# An antibody Fv against a fungal Cx9C protein

The binder covers a largely helical, charge-rich surface and an adjoining loop of mitochondrial Cx9C motif-containing protein 4 from Ophiocordyceps australis. All structures and binding effects described here are computed, not measured.

Target sequence, possibly a single domain: MTKDSPRSDVDAQPPCHPRACAIQNCLVSNNYNEAKCQAAVRALYDCCDAFYERYGNDASTPSCPMASLLQLKMRQLNKQN

Starting Fv: VH: EVQLVESGGGLIQPGGSLRLSCAASGFTFSDYAMSWVRQAPGKGLEWVSVIYLGGPTGYADSVKGRFTISRDNSKNTLYLQMSSLRAEDTAVYYCARTRRGYFLYWGQGTMVTVSS VL: DIQMTQSPFTLSASVGDRVTITCRASQSVDLFVNWYQQKPGKAPKLLIYATDNLHSGVPSRFSGSESGTDFTLTISSLQPEDFATYYCQQSFSSPWTFGQGTKVEIK

Here is the predicted structure of the unmutated complex.
């Protein structure tokens, strides 16, 4: 099974909440240096992607940006890699 | 190079069953959602079904309860099990690599004809 | 379900013409409209995703735009290889639905 399971956290309450918490934990551990937390941010966006793929781009969860903003953010991350 | 190759189409009578396969290569199959999209002869495109990385599925209303999408990531293969086939299911069936509801790469399709 | 209505169904044009195809969504789809090109006997291929993003390898003469629920595909200077059928598709809400298609023919 998927051991990272960021996409499986779509089933959390609220959806994707553990991935949002992971970003905050990373920021605290790295003195709010956002550059060091890109992996945690990508994990959240992967979960949010699965959320919108399952429920449609018109759905919502407090853990995720709006679907149109998510698409922009993921494109930016993919170009960095 | 991304390749998707559908197979399993043919002529079948109404009420019959058929299983379509799509062999994938040129990418990490398990990282992508996959869909079936069909096109009746001389007609437009219709999304049929999607399967996501973790197993969740979606279906068009016209096929719910009759079609089952599945995947075998160890064989890089997507499947569509069709049952209770009707004349309106006659179409070319395309396998497509899917991203948030849009279809980046398509196979060449396999023809299913449902006729008495 | 969200209905996508394309116009025109058929369009006759000459090489070099500016071609515009319109797709109207029956309700808001945000920016989640995609465009595909299909030639006879071939599978469709993605041109534009999310209104105005060109897919990799698509020539810059193709562009997309929107106004409310009206979405437009434009070919700025039609080339011989552009004679094909074009489909819009909404990916905002399941079930994902296509327009009826627009066939672009040589005049």
């Amino acid at each position: 099974m998927t051991k990272d399971s960021p996409r499986s956290d779509v089933d959390a309450q609220p959806p994707c909440h553990p991935r949002a918490c992971a970003i905050q934990n990373c920021l605290v551990s790295n003195n709010y240096n956002e550059a060091k937390c890109q992996a945690a941010v990508r994990a959240l966006y992967d979960c949010c992607d699965a959320f919108y793929e399952r429920y449609g781009n018109d759905a919502s969860t407090p853990s995720c940006p709006m679907a149109s903003l998510l698409q922009l953010k993921m494109r930016q991350l993919n170009k960095q890699n | 190079e991304v390749q998707l190759v559908e197979s399993g189409g043919g002529l079948i009578q109404p009420g019959g069953s058929l299983r379509l396969s799509c062999a994938a290569s040129g990418f990490t199959f398990s990282d992508y959602a996959m869909s079936w999209v069909r096109q009746a002869p001389g007609k437009g495109l219709e999304w049929v079904s999607v399967i996501y990385l973790g197993g969740p599925t979606g279906y068009a209303d016209s096929v719910k309860g009759r079609f089952t999408i599945s995947r075998d990531n160890s064989k890089n293969t997507l499947y569509l099990q069709m049952s209770s086939l009707r004349a309106e299911d006659t179409a070319v069936y395309y396998c497509a690599r899917t991203r948030r509801g849009y279809f980046l790469y398509w196979g060449q399709g396999t023809m299913v004809t449902v006729s008495s | 379900d969200i209905q996508m209505t394309q116009s025109p169904f058929t369009l006759s044009a000459s090489v070099g013409d500016r071609v515009t195809i319109t797709c109207r969504a029956s309700q808001s789809v945000d920016l989640f409209v995609n465009w595909y090109q299909q030639k006879p006997g071939k599978a469709p291929k993605l041109l534009i995703y999310a209104t105005d993003n060109l897919h990799s390898g698509v020539p810059s003469r193709f562009s997309g735009s929107e106004s409310g629920t009206d979405f437009t595909l434009t070919i700025s200077s039609l080339q011989p290889e552009d004679f094909a059928t074009y489909y819009c598709q909404q990916s905002f809400s399941s079930p994902w639905t296509f327009g009826q298609g627009t066939k672009v023919e040589i005049k």

Binder residues are marked HC (heavy chain) or LC (light chain), and unmarked residues are the target's. Numbering is sequential along each chain. Each mutant is built on, and compared with, the best design so far, initially the starting Fv.

## CDR-H3 and the acidic helix

The first mutant is HC Asp31Ser + HC Arg99Lys. HC Asp31 has no steady target contact, while HC Arg99 forms a salt bridge with Asp49. Predicted affinity decreases, and no reliable binding geometry emerges. Lysine keeps the charge but may not reproduce arginine's reach and hydrogen bonding, although either change could be responsible.

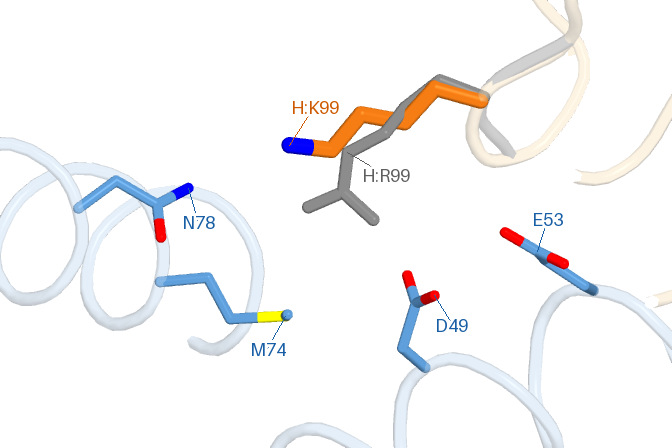
HC Arg99Lys overlaid on the earlier pose near Asp49 and Glu53, with the old side chain gray, the new one orange and target residues blue. Here and below, any dashes link polar atoms that lie close in one sampled model; the text follows the consensus of the predictions, so the two can differ.

HC Arg100Asn replaces a residue that pairs with Asp49, lies against target Tyr52 and Glu53, and hydrogen-bonds to Glu53, Asn57 and the Ala67 backbone. The result is a decrease in predicted affinity, with an uncertain pose. Short, neutral asparagine probably cannot span these partners.

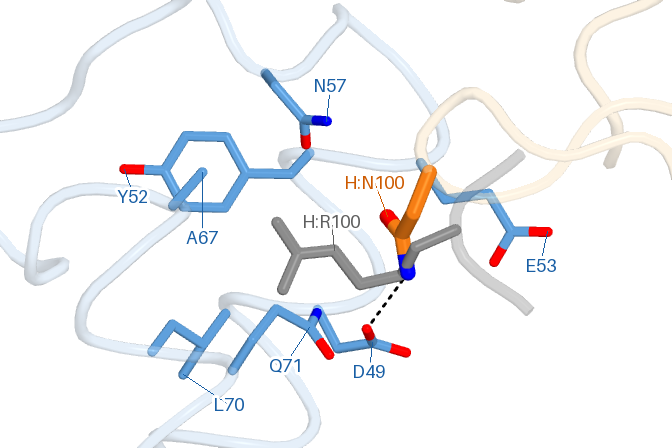
HC Arg100Asn with Asp49, Asn57 and target Tyr52 and Glu53.

## CDR-H2 and the light-chain contacts around Asn57

In HC Tyr52Phe + LC Ser91Phe, the original tyrosine rests on target Glu53 and Arg54, and the serine backbone hydrogen-bonds to Asn57. Predicted affinity decreases. The complex cannot be modelled with confidence, so crowding by the ring at LC 91 is only one possible cause.

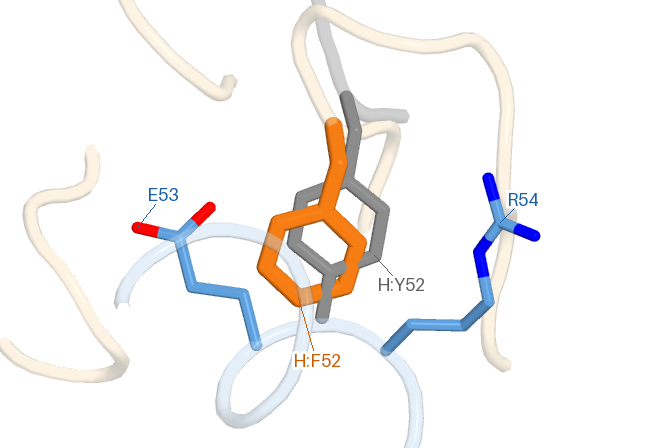
HC Tyr52Phe overlaid on the earlier pose beside target Glu53 and Arg54.

LC Phe32Tyr adds a hydroxyl to a ring lying against Asn57, Ala67 and Ser68. This decreases predicted affinity and leaves the binding mode unresolved. The site may lack room or a partner for the hydroxyl.

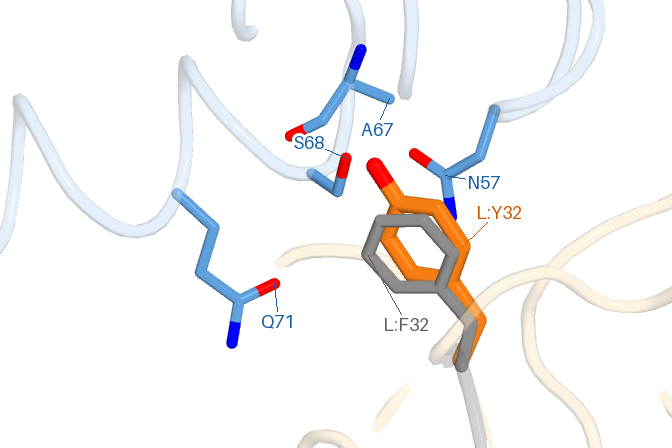
LC Phe32Tyr overlaid on the earlier pose among Asn57, Ala67 and Ser68.

HC Tyr52His + HC Leu53Trp alters neighbors in CDR-H2, the tyrosine touching target Glu53 and Arg54, and the leucine touching Arg7. Predicted affinity increases greatly, and this becomes the best design so far. HC His52 hydrogen-bonds to the side chain and backbone of target Glu53, HC Trp53 spreads across Arg7, Val10, Ala50 and Arg54, and the HC Asp31 backbone now bonds to Arg7. The indole plausibly fills space between helices while histidine supplies a polar partner, but this mutant cannot separate their effects.

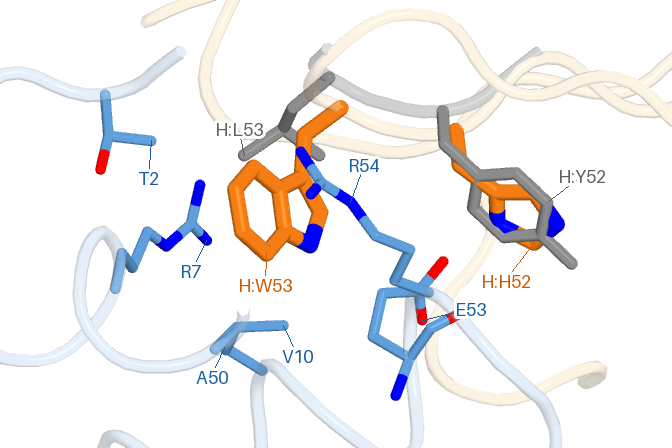
HC Tyr52His + HC Leu53Trp, with the old binder overlaid on the new pose, near Arg7, Val10, Ala50, Arg54 and target Glu53.

## The central patch under CDR-H3, CDR-L1 and CDR-L3

HC Arg99Glu + LC Phe32Ser changes the residue paired with Asp49 and the ring covering Asn57, Ala67 and Ser68. A large decrease in predicted affinity follows, without a dependable model of the complex. Glutamate would be expected to repel Asp49, and serine to leave a gap.

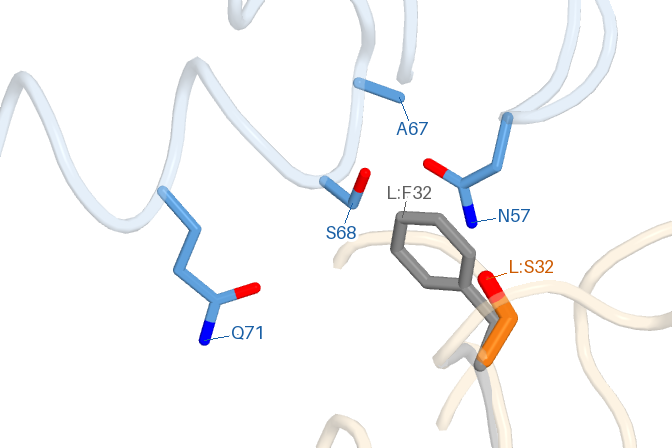
LC Phe32Ser overlaid on the earlier pose near Asn57, Ala67 and Ser68.

LC Phe32Ile + LC Tyr49Ser replaces the same ring and a framework tyrosine that only grazes Gln71. Predicted affinity decreases sharply, and the pose is uncertain. Branched isoleucine may be a poor substitute for a flat ring, though the framework change could also contribute.

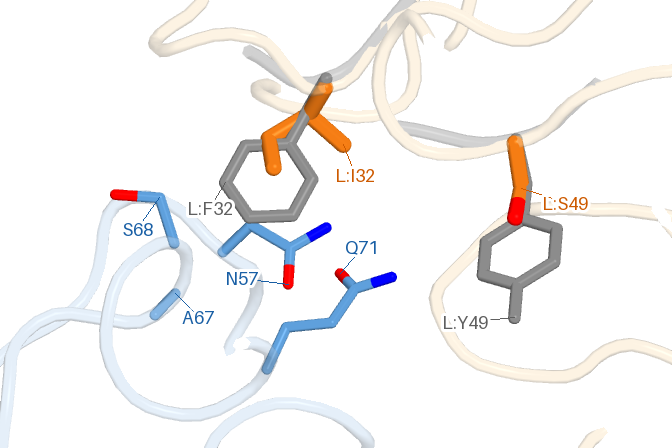
LC Phe32Ile + LC Tyr49Ser overlaid on the earlier pose near Asn57, Ala67, Ser68 and Gln71.

HC Arg99His + HC Arg100Trp exchanges both arginines that pair with Asp49, the second also reaching target Tyr52, Glu53, Asn57 and Ala67. The mutant shows a steep decrease in predicted affinity and no convincing placement on the target. Neither ring offers a dependable positive charge, which likely leaves Asp49 uncompensated.

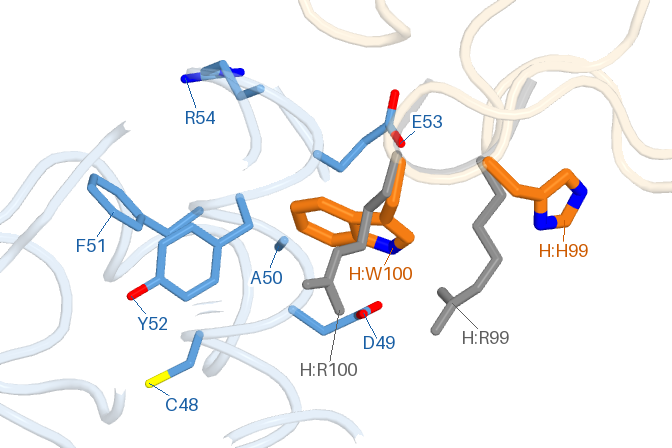
HC Arg99His + HC Arg100Trp overlaid on the earlier pose along the target from Cys48 to Arg54.

LC Phe32Tyr + LC Ser93Thr modifies the ring over Asn57, Ala67 and Ser68 and a serine hydrogen-bonded to Asp58. Predicted affinity decreases greatly, again with no trustworthy pose. The tyrosine is unfavorable on its own in the starting Fv, so it is the likelier cause, and threonine's effect remains unknown.

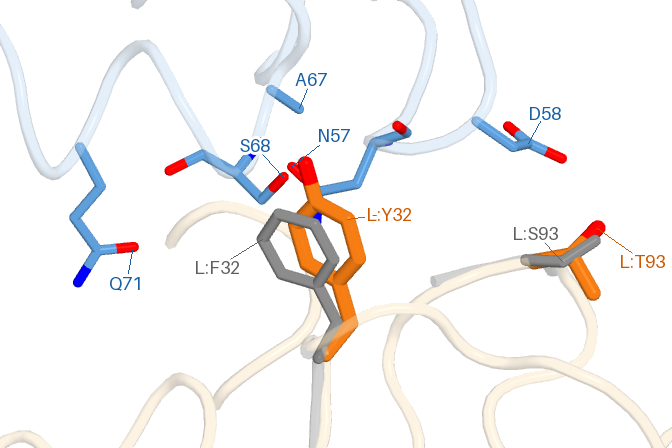
LC Phe32Tyr + LC Ser93Thr overlaid on the earlier pose near Asn57, Asp58, Ala67 and Ser68.

HC Arg100Gly + LC Phe92Ile removes the arginine side chain running from Asp49 to Ala67 and replaces a ring resting on Asn57 and Asp58. The decrease in predicted affinity is large. HC Gly100 keeps backbone hydrogen bonds to target Glu53 and Asn57 but loses the salt bridge and packing. LC Ile92 still touches Asn57 and bonds to the Asp58 backbone, while LC Ser93 loses its bond to Asp58. Backbone contacts appear insufficient, although the arginine's share of the loss is not isolated.

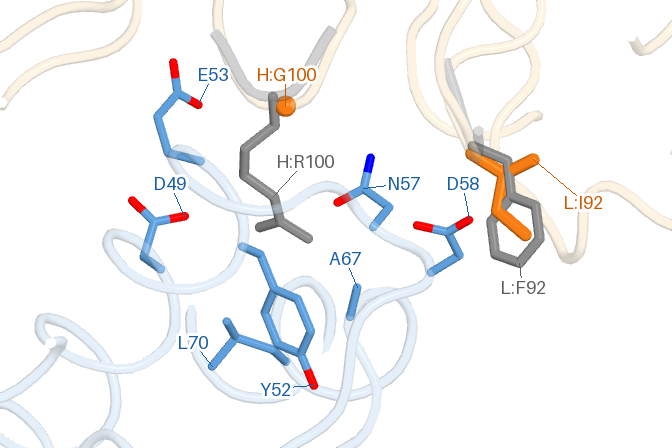
HC Arg100Gly + LC Phe92Ile with Asp49, Asn57, Asp58 and target Tyr52 and Glu53.

## The light chain and the Ser68 to Arg75 helix

LC Asn53Glu changes a CDR-L2 residue that now only brushes Gln71 and Arg75. Predicted affinity increases, making this the best design so far. LC Glu53 lies against Arg75 and forms a salt bridge with it, and HC His52 gains contact with Arg54. The added charge probably turns a marginal contact into a useful one.

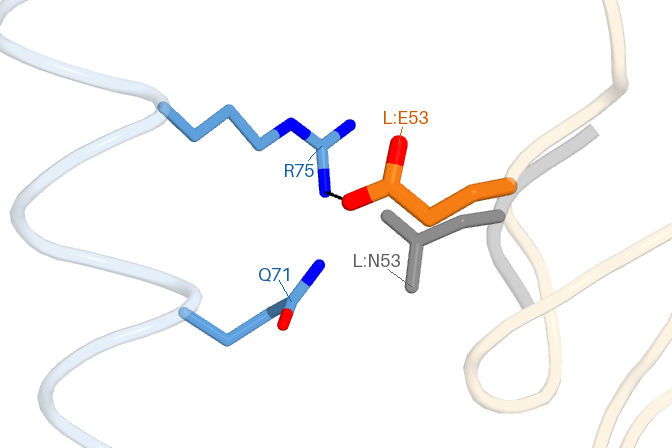
LC Asn53Glu beside Gln71 and Arg75.

LC Asp30Gln + LC Glu53Asp alters an aspartate hydrogen-bonded to Ser68 and the glutamate paired with Arg75. Predicted affinity is essentially unchanged, and neither change is kept. LC Asp53 retains the salt bridge with less packing, while LC Gln30 rests on Ser68 and bonds to its side chain and backbone. Either acid seems able to serve Arg75, unless the two changes offset each other.

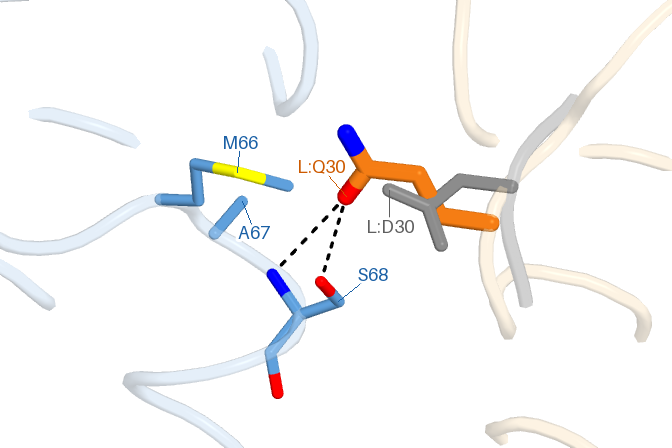
LC Asp30Gln near Met66, Ala67 and Ser68.

## CDR-H2 and CDR-L3 from Ala50 to Asp58

HC Pro56Val replaces a proline lying against Arg54. Predicted affinity stays about the same, so proline remains. Valine makes the same contact, suggesting that either small nonpolar side chain suffices.

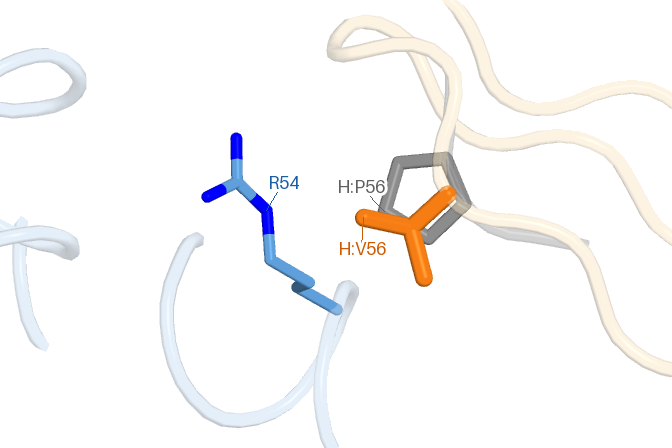
HC Pro56Val beside Arg54.

In LC Tyr49His + LC Phe92Arg, the tyrosine grazes Gln71, while the phenylalanine covers Asn57 and Asp58 and shares a backbone hydrogen bond with the latter. An increase in predicted affinity makes this the best design so far. LC His49 remains peripheral, and LC Arg92 keeps the packing and backbone bond with Asp58. Elsewhere, HC Trp53 gains contact with target Glu53 and a bond to the Ala50 backbone, while some other hydrogen bonds disappear. Positive charge near Asp58 may help, but no salt bridge forms, and the contacts do not clearly explain the gain.

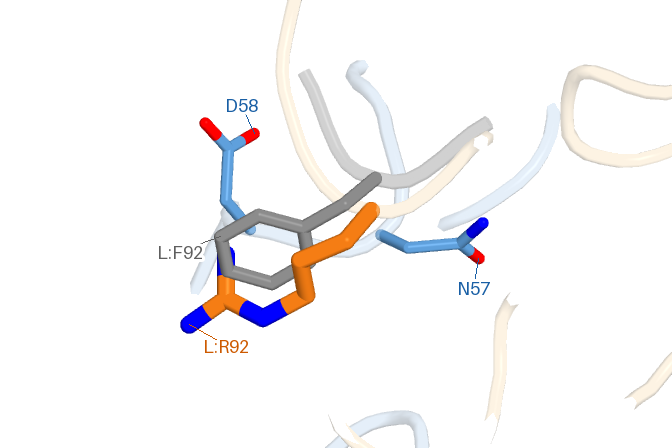
LC Phe92Arg beside Asn57 and Asp58.

HC His52Arg + LC Arg92Phe changes the histidine that touches Arg54 and bonds to the target Glu53 backbone, along with the arginine on Asp58. There is little change in predicted affinity, and the mutant is not adopted. HC Arg52 reproduces the histidine's contacts, and LC Phe92 covers Asn57 again while keeping the backbone bond. The preceding gain therefore cannot be securely credited to LC Arg92.

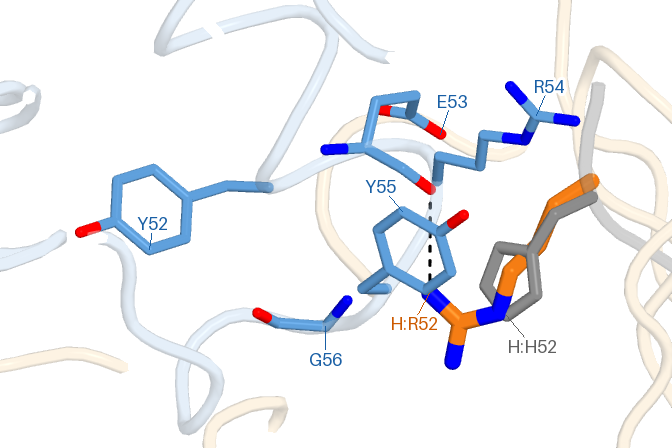
HC His52Arg near the target stretch from Tyr52 to Gly56.

HC Trp53Leu restores the starting residue in place of an indole touching Met1, Arg7, Val10, Ala50, Arg54 and target Glu53. Predicted affinity decreases, so tryptophan stays. Leucine makes only a backbone hydrogen bond to Arg54, and backbone bonds from HC Asp31, HC Gly54 and LC Arg92 are lost. HC Arg99 also sits near the like charge of Arg7. This single change supports tryptophan as a contributor to the earlier CDR-H2 gain, probably through its broad packing surface.

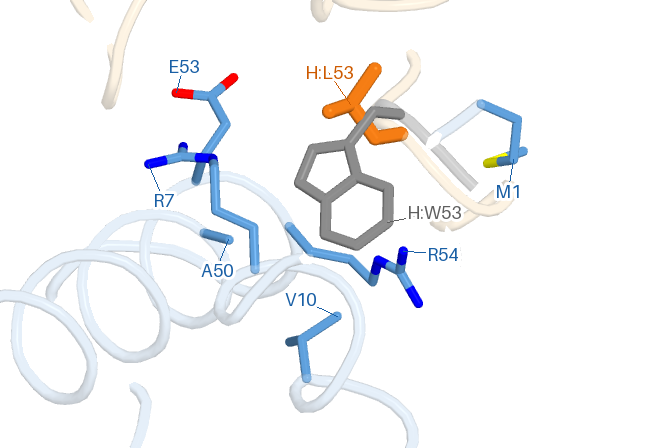
HC Trp53Leu among Met1, Arg7, Val10, Ala50, Arg54 and target Glu53.

## The interface as a whole

The best design overall carries HC Tyr52His + HC Leu53Trp + LC Tyr49His + LC Asn53Glu + LC Phe92Arg. Its predicted affinity is far higher than that of the starting Fv, and its interface is modelled with confidence.

Final Fv: VH: EVQLVESGGGLIQPGGSLRLSCAASGFTFSDYAMSWVRQAPGKGLEWVSVIHWGGPTGYADSVKGRFTISRDNSKNTLYLQMSSLRAEDTAVYYCARTRRGYFLYWGQGTMVTVSS VL: DIQMTQSPFTLSASVGDRVTITCRASQSVDLFVNWYQQKPGKAPKLLIHATDELHSGVPSRFSGSESGTDFTLTISSLQPEDFATYYCQQSRSSPWTFGQGTKVEIK

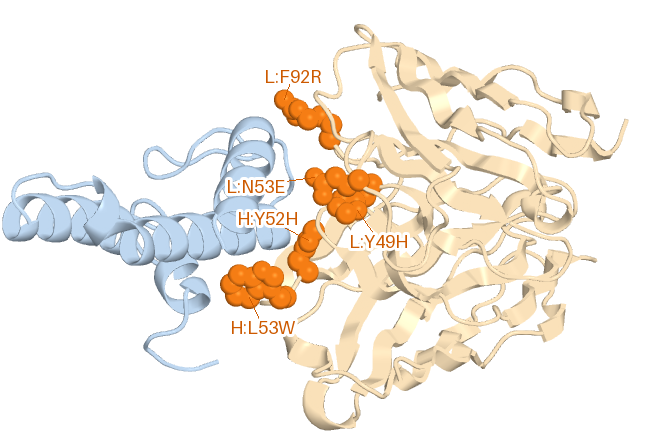
The final complex, with the target pale blue, the binder pale orange and side chains that differ from the start as orange spheres.

The predictions favor arginines at HC 99 and HC 100 against the acidic patch of target Asp49 and Glu53, with the evidence most direct for HC 100. They also favor tryptophan at HC 53 across Arg7, Val10, Ala50 and Arg54, phenylalanine at LC 32 over Asn57, Ala67 and Ser68, and an acid at LC 53 facing Arg75.

There appears to be more freedom at HC 52 (histidine or arginine), HC 56 (proline or valine), LC 30 (aspartate or glutamine) and LC 92 (arginine or phenylalanine), though only HC 56 is tested alone. The predictions argue against replacing the CDR-H3 arginines, shrinking HC Trp53, or altering LC Phe32, even by a single hydroxyl.